Researcher: A tryptophan in the arginine-rich tail of the target stands out at this site. The target is a flavin reductase from Micromonosporaceae, possibly one domain of it, and the binder is a nanobody, numbered sequentially along its chain.

Target: MTAHVPVRPSWACAACAEDWPCDVRRAELAAEPRTSVMVFLAGHFGEAVGDLPAVPVGELYRRFLGGSSTAPARDNAKPWRRR

Starting nanobody: QVQLVESGGGLVQAGGSLRLSCAASGRTDGLRSMGWFRQAQGKEREFVATILLGSGRTYYTNSVKGRFTISRDDATNTVYLQMNSLKPEDTAIYYCAASYTARSRYYDRQEGFYYWGQGTQVTVSS

Computed backbone of the complex, before any changes:
Amino acid sequence: MTAHVPVRPSWACAACAEDWPCDVRRAELAAEPRTSVMVFLAGHFGEAVGDLPAVPVGELYRRFLGGSSTAPARDNAKPWRRR
Amino acid sequence: QVQLVESGGGLVQAGGSLRLSCAASGRTDGLRSMGWFRQAQGKEREFVATILLGSGRTYYTNSVKGRFTISRDDATNTVYLQMNSLKPEDTAIYYCAASYTARSRYYDRQEGFYYWGQGTQVTVSS
Repeated sequence: MTAHVPVRPSWACAACAEDWPCDVRRAELAAEPRTSVMVFLAGHFGEAVGDLPAVPVGELYRRFLGGSSTAPARDNAKPWRRR
Repeated sequence: QVQLVESGGGLVQAGGSLRLSCAASGRTDGLRSMGWFRQAQGKEREFVATILLGSGRTYYTNSVKGRFTISRDDATNTVYLQMNSLKPEDTAIYYCAASYTARSRYYDRQEGFYYWGQGTQVTVSS
């Protein structure tokens, strides 16, 4: 019943209280044209950067615009191939 | 952005207990989830437990349910894994993991975590 929209400034999902965009919202957006979704999420990313100063901006980029693909390599523990 | 340091590993007899600690430092205020994974020699890293830092909700792999408890101390940015009734098959390197995004689909998958500690060895002898 409640739409899966962000609650500002926390950026929790209004419907499920998960970090927005939540898994339900991501599934909804997957049915829309990719470029329209990217523009929509880029605007929200800009707002989230202002609202969430405790979160590193690169992590917010990944959250809103990184998609489901493998993240870029990072310094992490080396017993597996990530980073 | 965040650094994670595990401690509390060691050698313990089967049936014994250990408490692992994961101290987070750096940009800790924005963290949304933390968890524990383990890797036995010759095996892939596997999920053990996760705590969502917003809600406090916890998740466990089936083989540890009822024996292991994940918890947090918000004042010290430390997450614990209390391991009871230890078995030789629990022998592994235990890794602490963290993320700035809590996603329900990735709570038990290493792809949901971007920051990792160096690991602490747990050895359970018969």

Modeller: All structures and binding effects here are computed, not measured. That tryptophan, W80, lies against the binder's framework W116. The binder's CDR3 runs past target E18, D19, D23, E59 and R62, while CDR1 reaches D19 and the loop from P53 to P56.

Researcher: What does Y114→N do in the binder's CDR3?

Modeller: It ranks lower. The tyrosine rests against target R62 and A71, and asparagine may be too small to replace that packing. No reliable binding pose emerges.

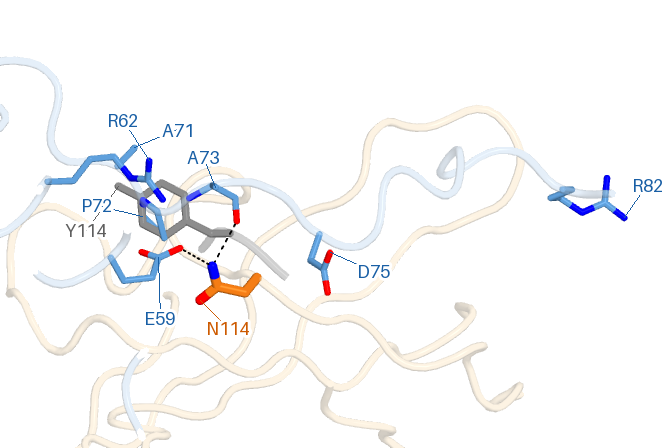
Y114→N near target E59, R62 and A71, with the old side chain gray, the new one orange and target residues blue. In every panel, a dashed line is a polar contact in that particular model; some don't hold up in repeat predictions, and the text doesn't count them.

Researcher: And G112→Y, in the same loop?

Modeller: That is predicted to bind worse. The glycine has no consistent target contact to lose, and the variant's placement is uncertain, so contacts do not explain it.

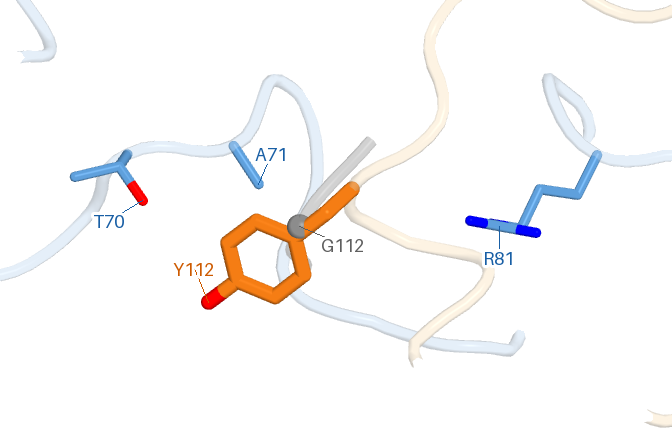
G112→Y near target T70, A71 and R81.

Researcher: What about G112→E?

Modeller: It also ranks lower, without a dependable pose. In this parent sequence, the loop may rely on glycine's flexibility.

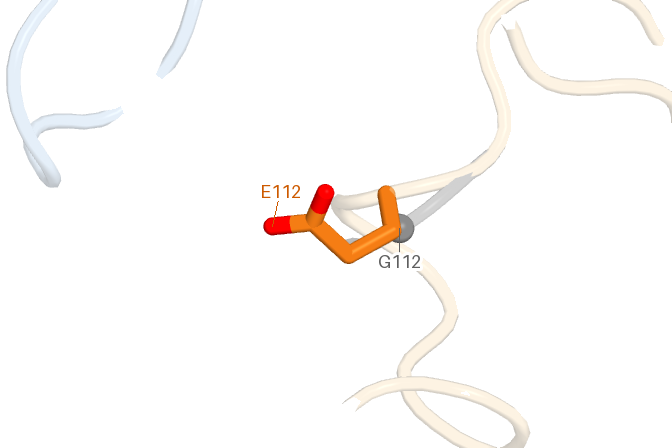
G112→E laid onto the parent's pose, with no target residue near enough to draw.

Researcher: How does Y114→A/Y115→T fare?

Modeller: It is expected to hurt badly. Binder Y114 covers target R62 and A71, while Y115 leans on and hydrogen-bonds to E59. Removing both rings leaves no clear pose, and the blame cannot be divided.

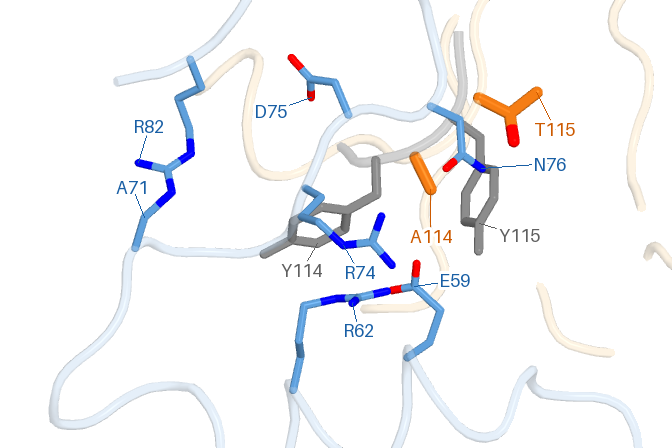
Y114→A/Y115→T near target E59, R62 and A71.

Researcher: Elsewhere in CDR3, what of Y100→W?

Modeller: The candidate ranks far lower. The tyrosine nestles against target V55, P56 and E59. Tryptophan may be too bulky there, though no trustworthy pose shows this.

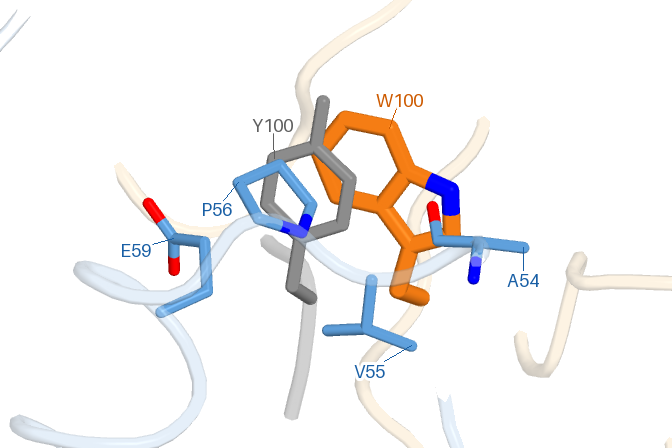
Y100→W beside target V55, P56 and E59.

Researcher: And Y100→R?

Modeller: It is predicted to bind much worse, with no settled pose, despite the acidic target E59 nearby. Taken with tryptophan, this suggests that the patch suits tyrosine's particular size and shape.

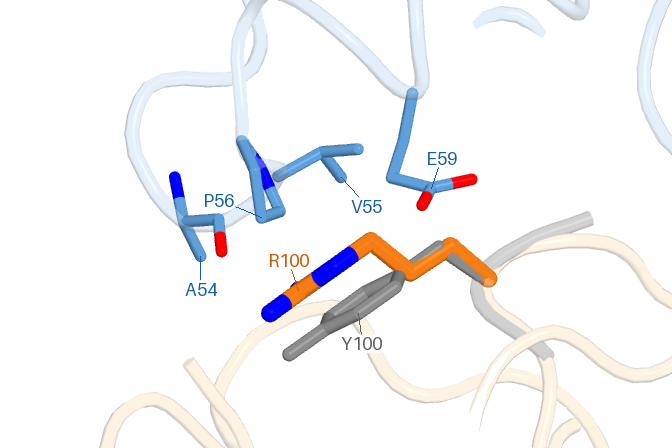
Y100→R laid onto the parent's pose beside target V55, P56 and E59.

Researcher: What happens with G54→K/T101→V, in CDR2 and CDR3?

Modeller: It ranks about level. Binder position 54 makes no lasting contact either way. Valine keeps threonine's contact with target R63 and also touches D19. Binder A102 and S104 gain backbone hydrogen bonds to D19 and E18, but R32 approaches the like-charged R63, and Y114 leaves A71. These effects may cancel, and the pair is not kept.

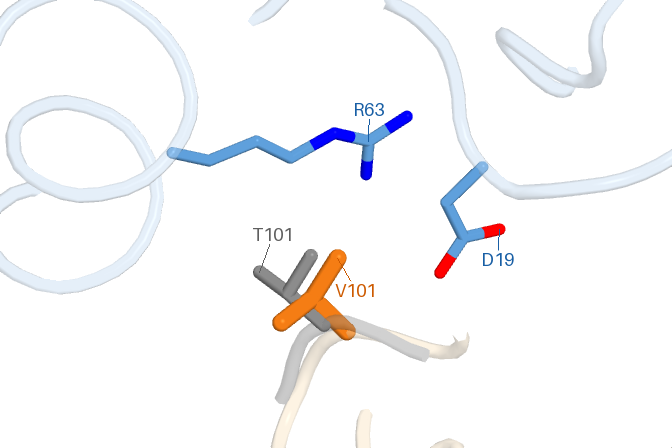
T101→V near target D19 and R63.

Researcher: How about R105→E in CDR3?

Modeller: That is expected to hurt severely. The arginine lies against target D23 and hydrogen-bonds to it through its own backbone. Glutamate could keep that bond in principle, but would put acid beside acid, which may explain why no firm pose appears.

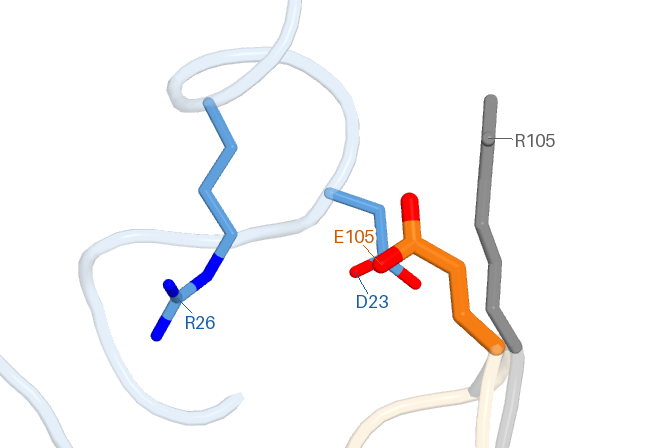
R105→E laid onto the parent's pose near target D23 and R26.

Researcher: And T101→D?

Modeller: It ranks lower, and its pose is unresolved. Threonine touches target R63, which might attract aspartate, but D19 is close too. Since valine is tolerated in the earlier pair, an uncharged, branched side chain seems to fit better.

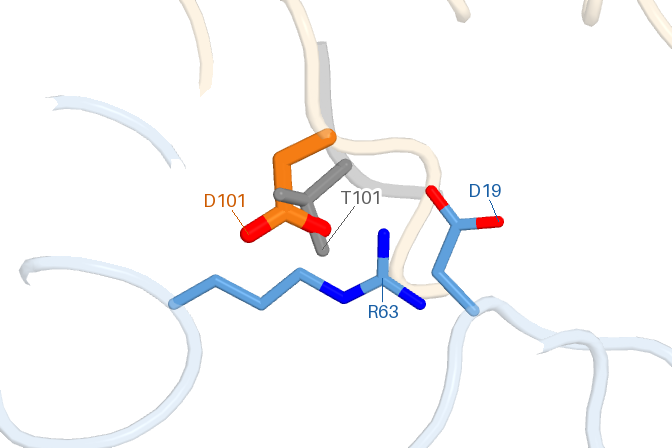
T101→D near target D19 and R63.

Researcher: What does Y114→R give?

Modeller: It is predicted to bind better and becomes the parent sequence. Arginine keeps the packing against target R62, despite their like charges, and forms a salt bridge with E59. As the pose shifts, it also touches P72 and A73 and hydrogen-bonds to the backbone of A71 and A73, while binder E111 bonds through its backbone to T70. A long, positive side chain apparently serves both the acid and the tail.

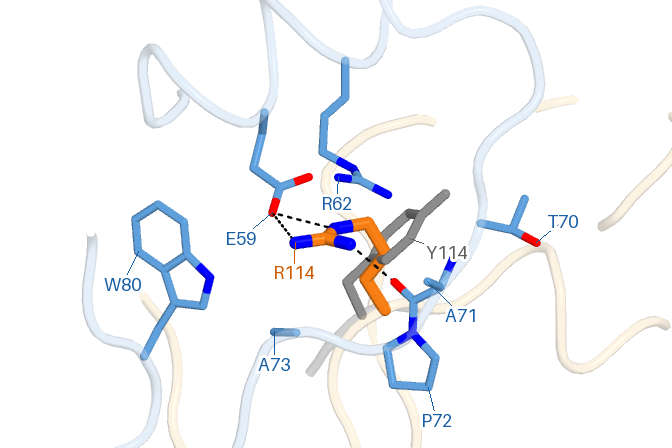
Y114→R among target E59, R62, A71, P72 and A73.

Researcher: What about G30→S/R114→Y, in CDR1 and CDR3?

Modeller: It ranks far lower, with no credible pose. Restoring tyrosine removes the salt bridge to target E59. Binder G30 only grazes target A54 and V55, where serine might crowd the loop, but its own effect is not isolated.

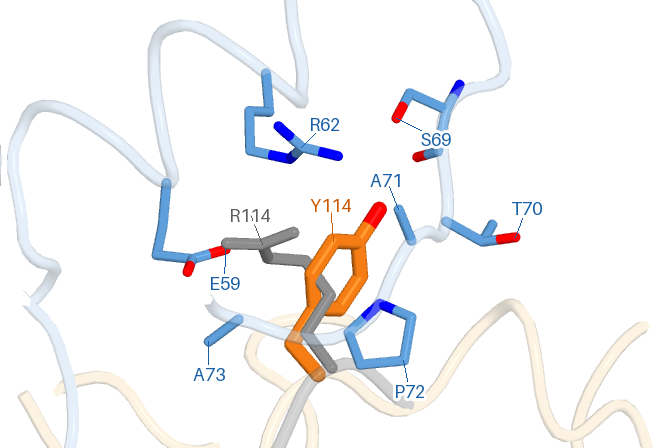
R114→Y laid onto the parent's pose near target E59, R62 and A71.

Researcher: And R27→L/E111→T, in those same loops?

Modeller: The pair is expected to hurt. Binder R27 hydrogen-bonds to the target's P53 backbone and rests on P56, whereas leucine merely brushes P56. Threonine loses E111's hold on target T70. The pose moves, and binder R114 loses its bonds to A71 and A73. Either substitution could be responsible.

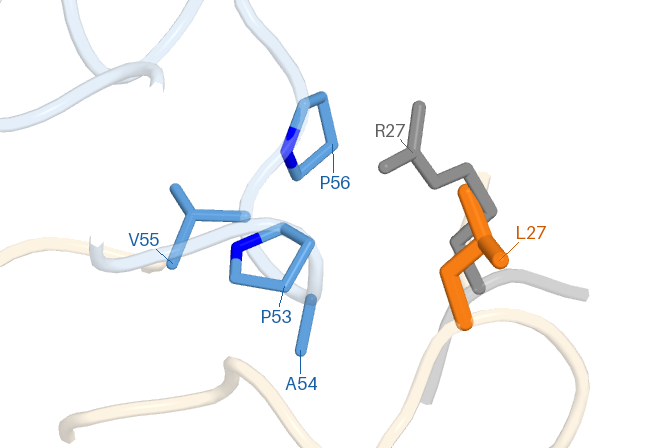
R27→L beside target P53, V55 and P56.

Researcher: How does G30→A/R114→Y compare with the parent sequence?

Modeller: It is predicted to bind far worse and cannot be placed reliably. Again the bridge to target E59 is removed, and a side chain is added near A54 and V55. Alanine's separate contribution is unknown.

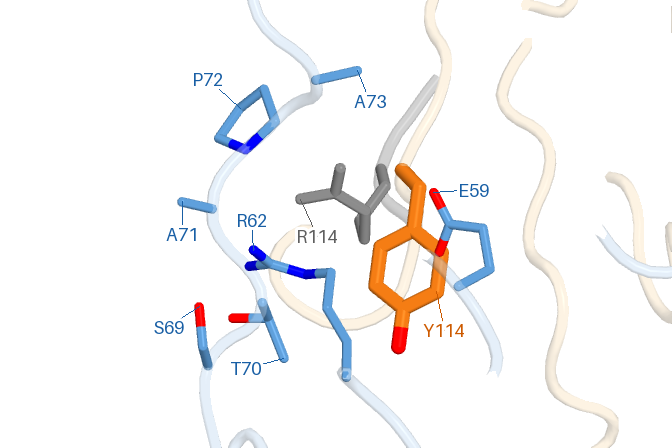
R114→Y laid onto the parent's pose near target E59, R62 and A73.

Researcher: What does G112→Y do with R114 present?

Modeller: Now it ranks higher and is carried forward. Glycine only skims target T70, while tyrosine hydrogen-bonds to that residue's backbone and lies against P72. The pose shifts, and binder R32, A102 and R103 gain contacts at target A17 and D19, while R27, T101 and S104 lose contacts with P56, R63 and D23. The same substitution ranks lower alongside Y114, so R114 probably positions the loop and tail to accommodate the ring.

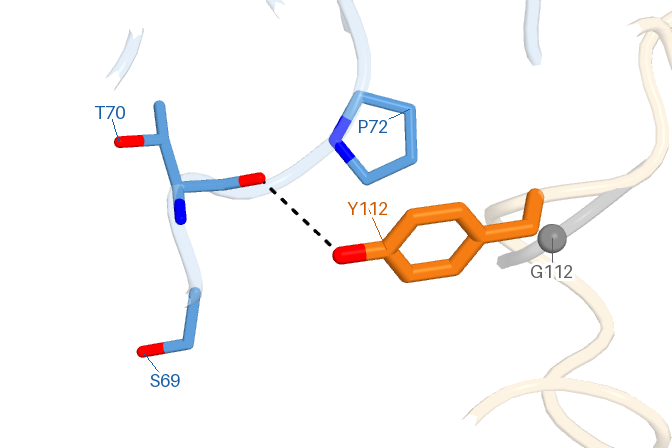
G112→Y near target S69, T70 and P72, with the old binder laid onto the new pose.

Researcher: What of L52→F/Y106→V, in CDR2 and CDR3?

Modeller: The pair is expected to help, and gives the new parent sequence. Neither new residue holds a steady target contact, and Y106's hydrogen bond to the target's S68 backbone disappears. In the shifted pose, binder R103 and R105 gain contacts with D23, and R114 settles against E59. Binder R32, R103 and Y112 give up contacts with A17, D19 and T70. The benefit may come indirectly from loop shape, and neither substitution can be credited alone.

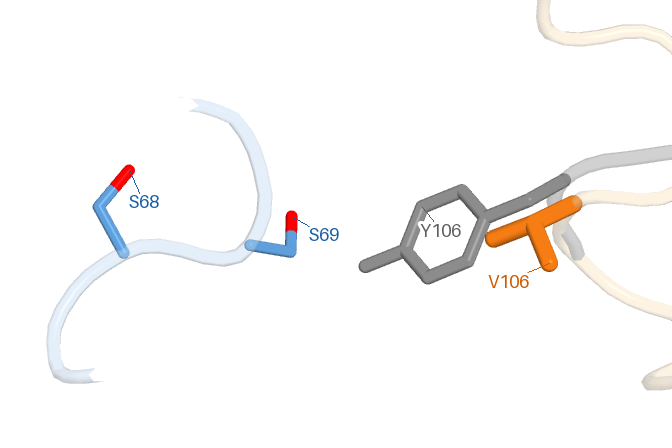
Y106→V near target S68 and S69.

Researcher: And R114→N?

Modeller: It ranks about the same, so arginine stays. Asparagine trades the salt bridge and packing at target E59 for a hydrogen bond, and avoids the like charge of R62. Since asparagine ranks below tyrosine in the starting nanobody, this position's needs evidently depend on the surrounding sequence.

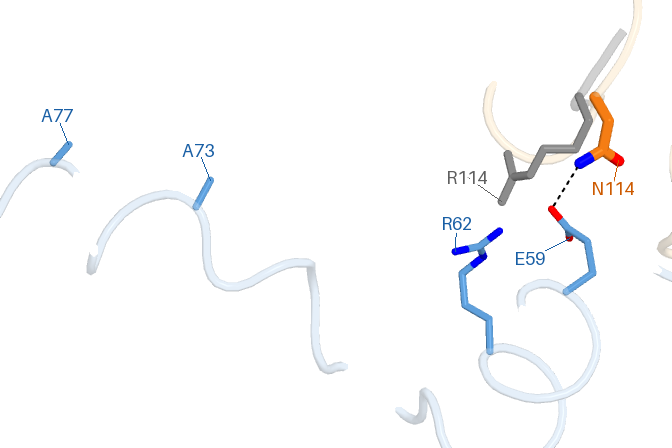
R114→N near target E59 and R62.

Researcher: Which design is best overall?

Modeller: The one carrying L52→F/Y106→V/G112→Y/Y114→R. It ranks far higher than the start, with moderate confidence in its modelled interface.

Final nanobody: QVQLVESGGGLVQAGGSLRLSCAASGRTDGLRSMGWFRQAQGKEREFVATIFLGSGRTYYTNSVKGRFTISRDDATNTVYLQMNSLKPEDTAIYYCAASYTARSRVYDRQEYFRYWGQGTQVTVSS

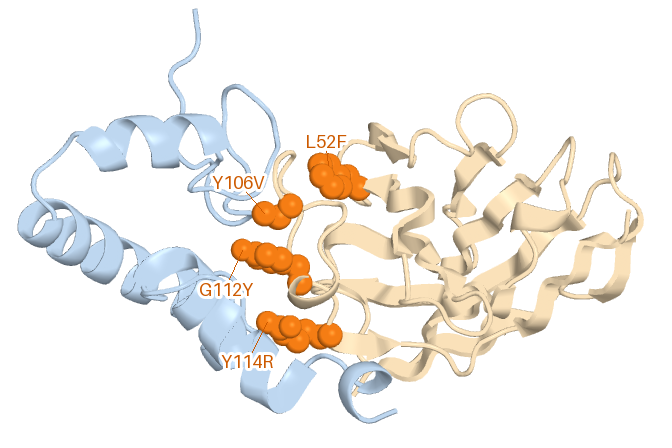
The final complex, with the target pale blue, the binder pale orange and side chains that differ from the start as orange spheres.

Researcher: What does this target want from a binder?

Modeller: The predictions favor positive side chains facing its acids: binder R32 at target D19, and R103 and R105 at D23, with A102 and S104 hydrogen-bonding to D19 and E18. They favor tyrosine at binder position 100, against V55, P56 and E59. Position 114 suits a polar partner for E59, either arginine or, in the final setting, asparagine. Binder R27 holds the P53 backbone, and framework R45 and W116 rest against W80. Tyrosine at 112 is favored once R114 is in place, although its direct contacts do not persist.

The predictions disfavor acids at binder positions 101 and 105, and at 112 in the starting sequence. They also argue against tryptophan or arginine at 100, shrinking 114 and 115 together, and replacing G30 while restoring Y114.